# Designing an antibody against TfoX

The target is competence protein TfoX from Thalassobaculum: MARAPKTPPIPPDARAVLGRFETRGPVRSRPMFGGHGVWCDDRFVAIVFRGVLYLKVDGETRPLFEAAGCSPFRMSADRPSRLAFYTLPAGVNAGSDDLEPWLDRALDAAST

The starting antibody Fv (chains numbered sequentially and prefixed H: or L:, with target residues unprefixed): VH: EVKLQESGGGLVQPGGSLKLSCATSGFTFSSSAMYWVRQTPEKRLEWVAYINLDGSYTYYPDTVKGRFTISRDNAKNTLYLQMSRLKSEDTAMYYCARVESVDALDYWGQGTTVTVSS VL: DIVLTQSPSSLSASLGDTITITCHASQNIRSLVSWYQQKPGNIPKLLIYKSSTLQTGVPSRFSGSGSGTGFTLTISSLQPEDIATYYCQQGYTFPLTFGGGTKLEIK

The two are predicted to dock like this:
């Protein structure tokens, strides 16, 4: 008896944004936490969970994501302090000229 | 019309305390992150405190960490800065400022002066 | 923290001149620099953000350029109302930091 997949596929809009990381290095993804973890150049830069893309943040970038109205990935479950990830700002997508600094911030945050 | 108005400044001796307020109107305060920024007598601008839209995250530079506390009351559209153990180097004009976009501070209050003098 | 170094710290110029103020960042901040004008006795006013985008209502004689670590503010056709101190500010990482300021006087 075949088991149903536990991890839904990455949505096309999230895939398009994640594709923009490829200019910075090789991109791969793996199932994790009921969603996907995403690496660029072996740095953990993003997660996709329940169809939503979240980017890695640190103490230097988190206030900028919050000032832009971004939402945190849920950190109430088990070890929320280790999974510091936020959505993109509303209206920022694969077609936006403003996307690149958000990807760069995620890479910088993932270097630590 | 966006308005930011600080109050609560004054003259205080070293080691003293003050609580600043910033009354806001003309925008959805509960949807905006806020800063306190100060301008020294030498005219340098320094960030002092940050608070996110619901107050769940705050951040401070090392120069004031442990002495200053930023807070907000979204029901009253008011931002606060509690300052304790004040030093002469805390003498400045204190502004509240709104972050409209992540990159810039688009609205500044009129400022309130804090003077710490022995 | 990202340190911004402005140059010069002060300058004096004649009406109608073109002047340039520079801002150097201690790290790559892409194009995420803002410029503020503070006239004597007034609060700071945003002029330019994202290195080169003019805020609404700012005269076109103000312009900004640069990326990476080097940025400039250029004021052409200097007017009497341009007497002010100018500050750069980086918005790439927290904490947001400011340059030391450039005081402009007009002879």

Nothing here is measured; every structure and every effect on binding is a prediction.

## 1. H:A33P + L:F94M

Does H:A33P + L:F94M make the starting design a better or a worse binder?

Result: A better binder, as predicted. In CDR-H1, H:A33 rests against A67, which the proline only grazes. In CDR-L3, L:M94 keeps the phenylalanine's backbone hydrogen bond with E60 and its contact with P63, but no longer packs against E60. These contacts do not explain the gain. This mutant becomes the reference, the best design so far.

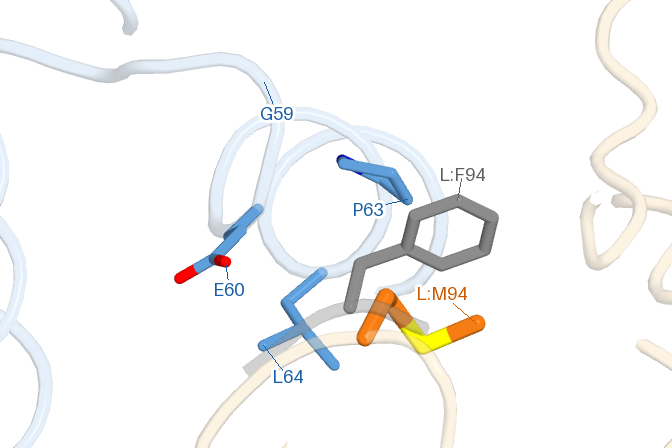
L:F94M beside E60, P63 and L64, with the old side chain gray, the new one orange and target residues blue. In every panel, a dashed line is a polar contact in that particular model; the discussion ignores those that don't recur across predictions.

## 2. L:R30I + L:T93Q

Does L:R30I + L:T93Q weaken or strengthen binding?

Result: It greatly weakens predicted binding, and the antibody cannot be placed reliably. In the reference, L:R30 in CDR-L1 forms a salt bridge with D104, while L:T93 brushes E60, T61 and L64. Isoleucine cannot pair with aspartate, which may contribute, but neither substitution is tested alone. Both are dropped.

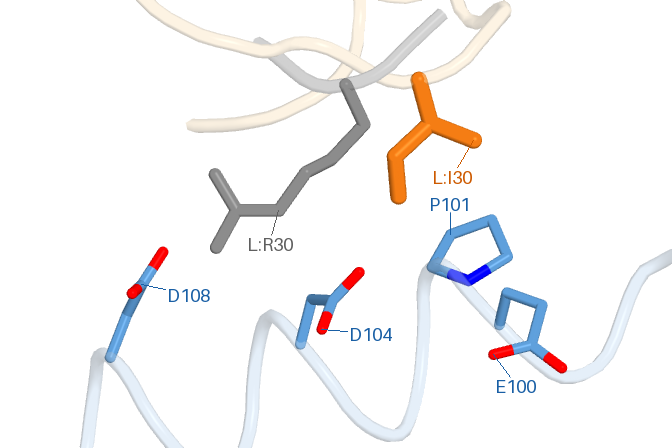
L:R30I with P101, D104 and D108.

## 3. H:V102R + L:M94R

Does H:V102R + L:M94R improve affinity?

Result: No, predicted affinity drops sharply, leaving the binding mode uncertain. H:V102 in CDR-H3 lies against A68 in the reference, and L:M94 against P63. Long, charged arginines plausibly suit these small nonpolar surfaces poorly, though either could be responsible. The reference stands.

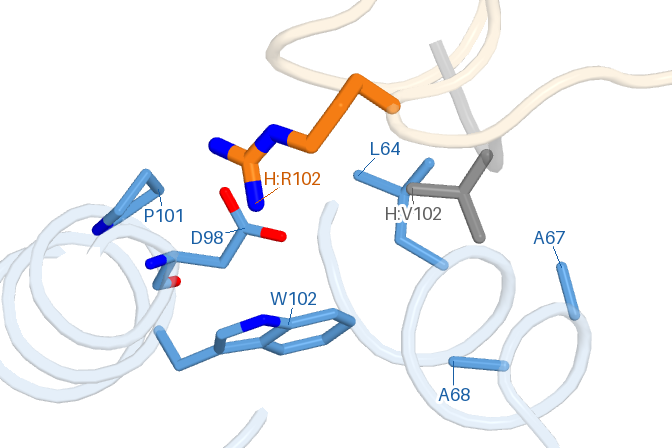
H:V102R overlaid on the reference pose, near L64, A68 and W102.

## 4. L:R30Y + L:L32Y

What is the expected effect of L:R30Y + L:L32Y?

Result: It is expected to enhance binding. L:Y30 trades the D104 salt bridge for a hydrogen bond and lies against E100 and P101. L:Y32 keeps leucine's contact with P101, adds R105 and hydrogen-bonds to W102. Tyrosine's broad ring and polar tip seem to suit this partly charged helix.

Elsewhere, H:Y50 gains a hydrogen bond to E66, H:Y57 meets G59 and H:Y59 meets E60. L:Y92 loses its contacts with D104 and D108, and L:M94 its backbone bond with E60. The two tyrosines share the credit and enter the reference.

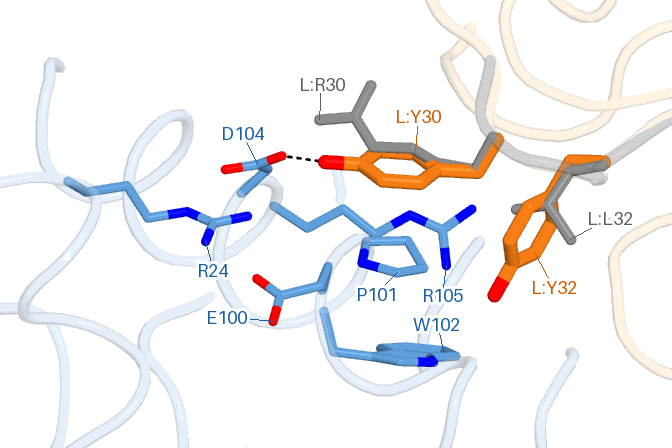
L:R30Y + L:L32Y with P101, W102, D104 and R105, the old binder overlaid on the new pose.

## 5. H:D103Y

After H:D103Y, does the antibody bind more or less avidly?

Result: Far less avidly, the prediction suggests, with no dependable placement. The CDR-H3 aspartate makes only glancing contact with P63, L64 and A67. There is probably too little room here for an aromatic ring. The reference is kept.

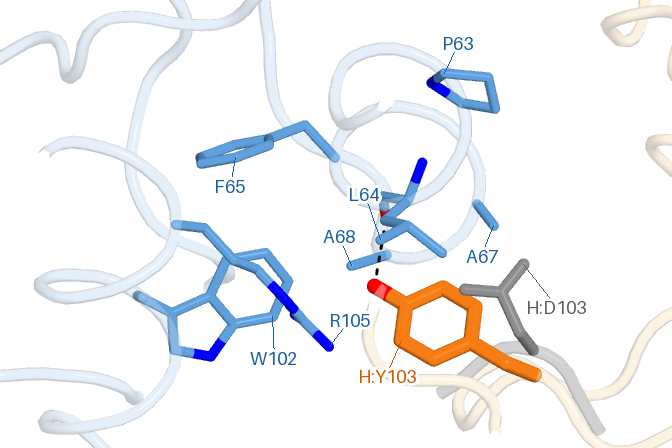
H:D103Y beside P63, L64 and A67.

## 6. L:Y92E

Would the antibody bind better or worse after L:Y92E?

Result: Much worse, according to a prediction that settles on no clear arrangement. L:Y92 in CDR-L3 packs against P101 and R105, and its backbone hydrogen-bonds to R105. Glutamate removes the ring and brings negative charge near D104, likely outweighing any attraction to R105. The tyrosine stays.

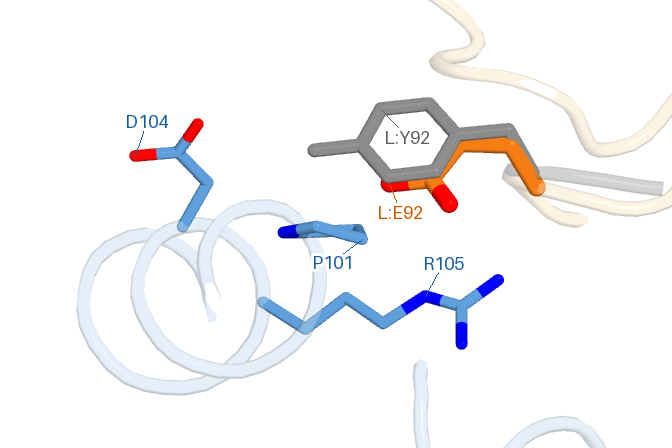
L:Y92E overlaid on the reference pose, with P101, D104 and R105.

## 7. L:Y30E + L:G91K

Does L:Y30E + L:G91K make a better or a worse binder?

Result: A far worse predicted binder, whose position is uncertain. Glutamate replaces a ring that contacts acidic E100 and D104, inviting repulsion. Lysine adds bulk and positive charge where the L:G91 backbone bonds to R105. Either could disrupt the fit, and neither is retained.

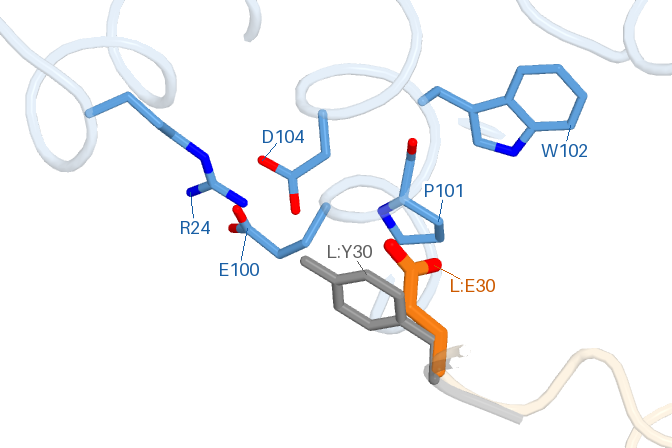
L:Y30E overlaid on the reference pose, near E100, P101 and D104.

## 8. H:S101F

Does H:S101F weaken or strengthen binding?

Result: It weakens binding in the model. The CDR-H3 serine just reaches A67, and phenylalanine finds no lasting partner. An exposed hydrophobic ring may be costly, but the contacts say little. The reference is unchanged.

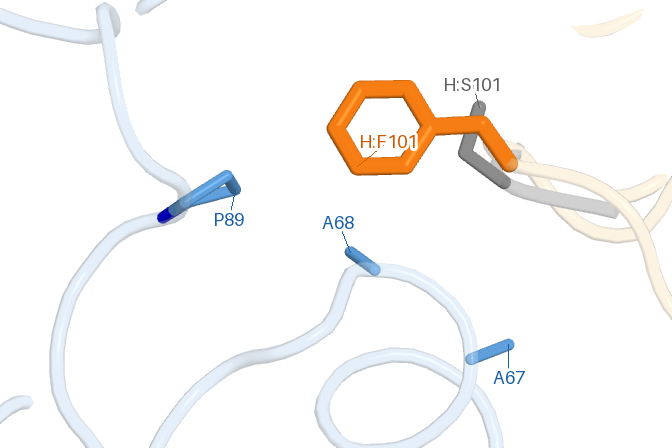
H:S101F near A67, A68 and P89.

## 9. H:L53Q

Does H:L53Q improve affinity?

Result: Yes, predicted affinity improves. Leucine at this CDR-H2 position has no consistent target contact, whereas glutamine hydrogen-bonds to the E66 backbone. Its amide offers a donor that leucine lacks, the likely source of the gain. H:Q53 joins the reference.

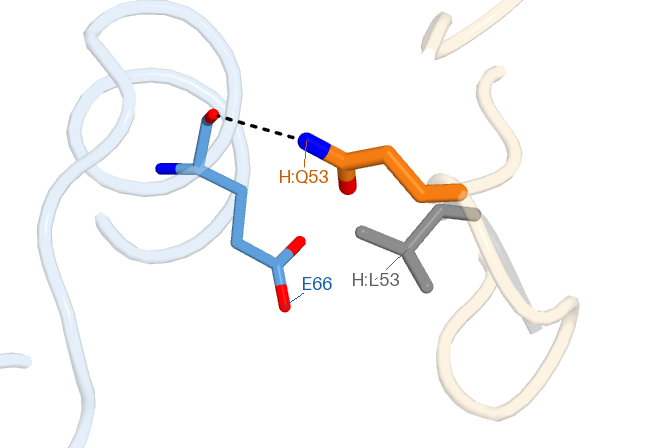
H:L53Q beside E66.

## 10. H:Y59D + H:D103P

What is the expected effect of H:Y59D + H:D103P?

Result: It is expected to diminish binding severely, and no trustworthy complex emerges. H:Y59 in CDR-H2 covers G59, E60 and P63; aspartate is shorter and could repel E60. Proline may also distort CDR-H3 beside P63, L64 and A67, so the cause is unresolved. Both are discarded.

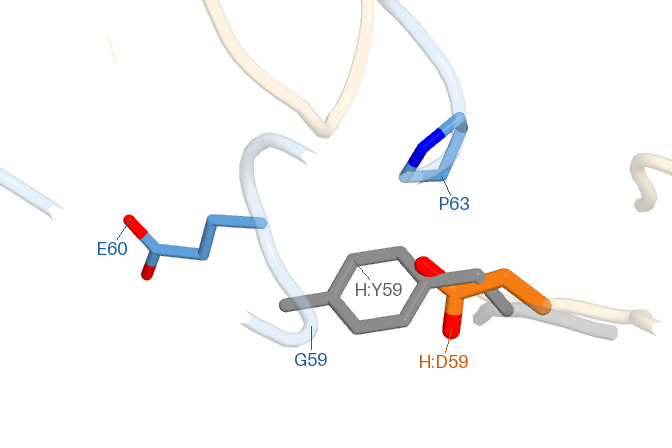
H:Y59D with G59, E60 and P63.

## 11. H:Y59E + H:E100Q

After H:Y59E + H:E100Q, does the antibody bind more or less avidly?

Result: Much less avidly, it is predicted, and its placement is doubtful. Again an acid replaces the ring beside E60, while H:E100 in CDR-H3 only skims A67. Together with mutant 10, this points toward H:Y59 as important, without isolating it. The reference holds.

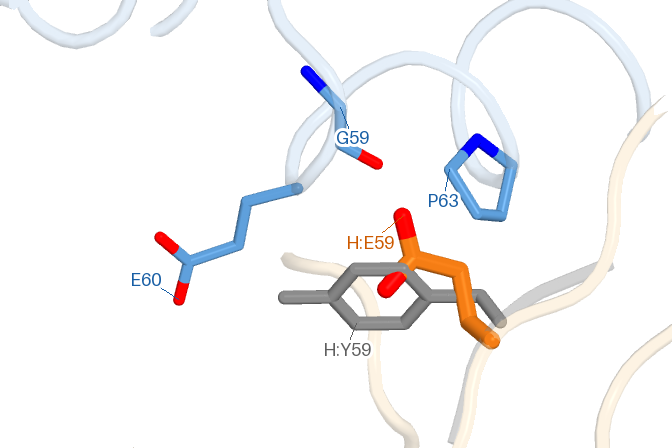
H:Y59E overlaid on the reference pose, with G59, E60 and P63.

## 12. H:S56P + H:V99N

Would the antibody bind better or worse after H:S56P + H:V99N?

Result: Far worse, as modelled. Proline loses serine's faint contact with R62, and asparagine grazes A67 much as valine does. H:Q53 also loses its bond to the E66 backbone. Proline may reshape CDR-H2, or a polar amide may sit badly beside A67. Neither is carried forward.

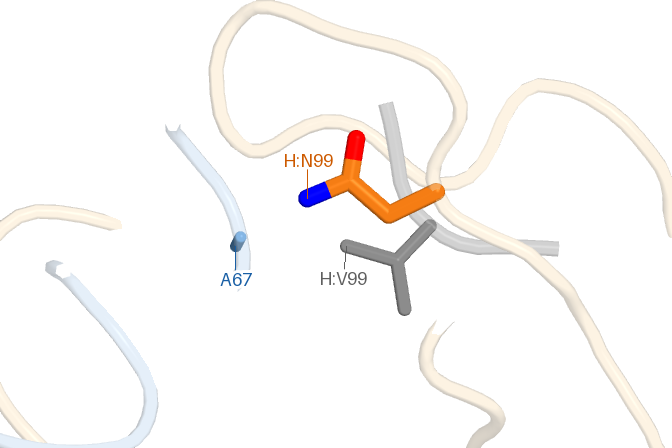
H:V99N beside A67.

## 13. L:Y30N + L:Y32A

Does L:Y30N + L:Y32A make a better or a worse binder?

Result: A worse binder, by prediction. L:N30 keeps the P101 contact and D104 hydrogen bond, but loses tyrosine's contacts with R24 and E100. L:A32 leaves P101 and scarcely reaches R105. H:Y57 also loses G59, and H:Y59 loses P63. New contacts from H:P33 to A67 and L:Y92 to D104 apparently cannot compensate for the reduced packing. Both tyrosines remain.

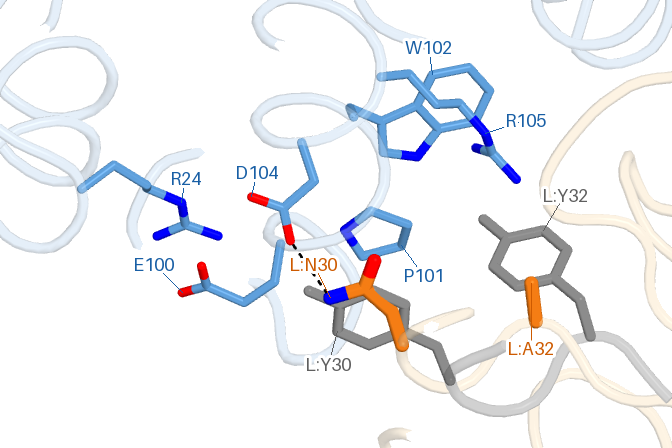
L:Y30N + L:Y32A with R24, P101, D104 and R105.

## 14. H:D103S + L:T93R

Does H:D103S + L:T93R weaken or strengthen binding?

Result: It strengthens predicted binding. L:T93 only brushes L64, whereas arginine reaches D108 and forms a salt bridge. H:S103 stays small and lightly touches L64 and A67, without aspartate's charge. The salt bridge is a plausible explanation, though serine may also help. This mutant becomes the reference.

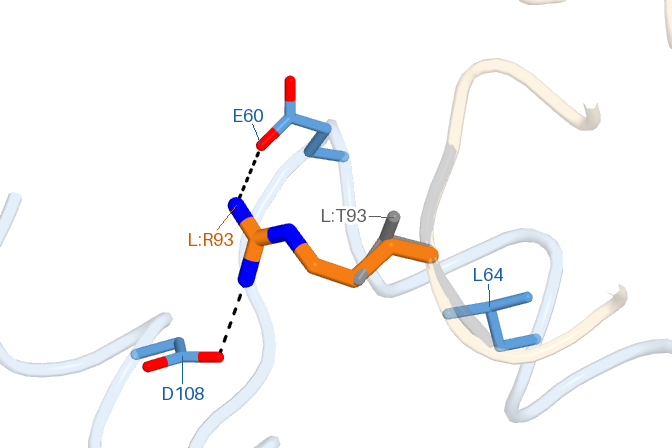
L:T93R with E60, L64 and D108.

## 15. H:Y35H + L:Y30P

Does H:Y35H + L:Y30P improve affinity?

Result: No, predicted affinity is about steady. In CDR-H1, histidine loses tyrosine's marginal contact with P63. L:P30 still rests on P101 but gives up E100 and the D104 hydrogen bond. Those contacts therefore look dispensable with L:Y32 present, unless histidine offsets their loss. The reference stays.

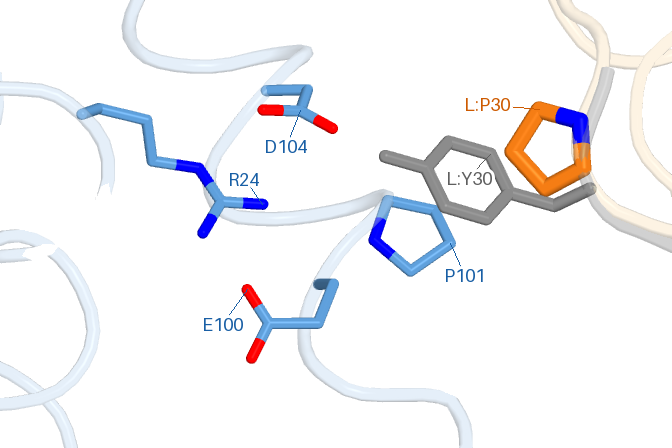
L:Y30P with E100, P101 and D104.

## 16. H:Y57A

What is the expected effect of H:Y57A?

Result: It is expected to diminish binding. This CDR-H2 tyrosine hydrogen-bonds to the G59 backbone and spreads over G59, R62 and P63. Alanine retains only R62, and H:Y59 also loses P63. The ring and hydroxyl appear to secure this patch, so the tyrosine is kept.

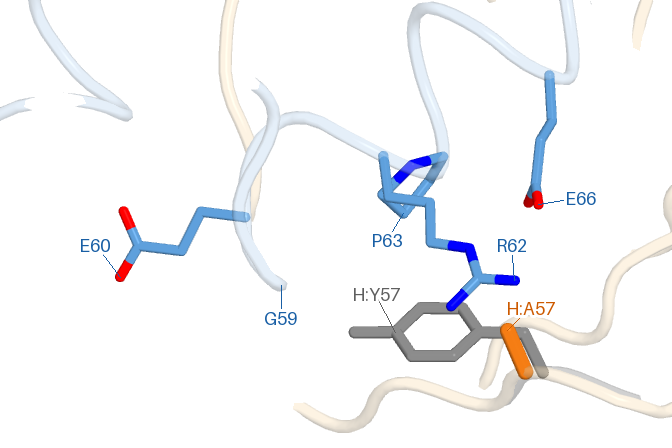
H:Y57A with G59, R62 and P63.

## The resulting design

Mutant 14 is the best overall, predicted to bind far better than the start through a confidently modelled interface. It carries H:A33P + H:L53Q + H:D103S + L:R30Y + L:L32Y + L:T93R + L:F94M.

Its sequence: VH: EVKLQESGGGLVQPGGSLKLSCATSGFTFSSSPMYWVRQTPEKRLEWVAYINQDGSYTYYPDTVKGRFTISRDNAKNTLYLQMSRLKSEDTAMYYCARVESVSALDYWGQGTTVTVSS VL: DIVLTQSPSSLSASLGDTITITCHASQNIYSYVSWYQQKPGNIPKLLIYKSSTLQTGVPSRFSGSGSGTGFTLTISSLQPEDIATYYCQQGYRMPLTFGGGTKLEIK

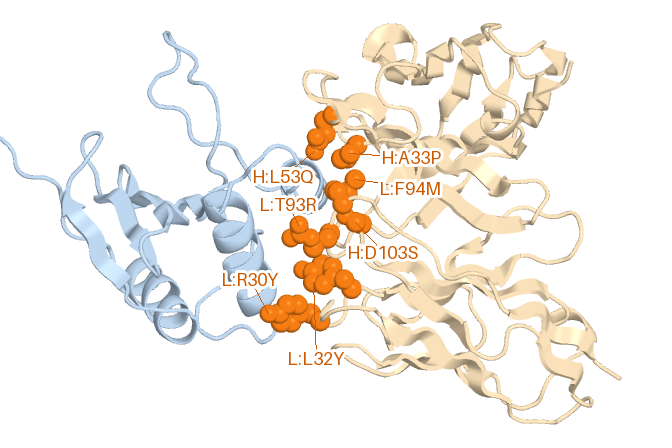
The final complex, with the target pale blue, the binder pale orange and side chains that differ from the start as orange spheres.

## What TfoX wants from a binder

Along G59 to A67, the predictions favor tyrosines at H:50, H:57 and H:59 around P63, and hydrogen-bonding amides at H:N52 and H:Q53 facing E66. Nonpolar H:V99 and L:M94 complete this patch.

Along E100 to D108, they favor tyrosines at L:32 and L:92 against P101 and R105, with the L:G91 and L:Y92 backbones bonding to R105. Arginine at L:93 pairs with D108. Tyrosine suits L:30, although proline appears tolerable.

They disfavor bulky rings at H:101 and H:103, alanine at H:57 and glutamate at L:92. On the weaker evidence of paired substitutions, they also argue against acids at H:59 or L:30, long positive side chains at H:102, L:91 or L:94, and shrinking both CDR-L1 tyrosines.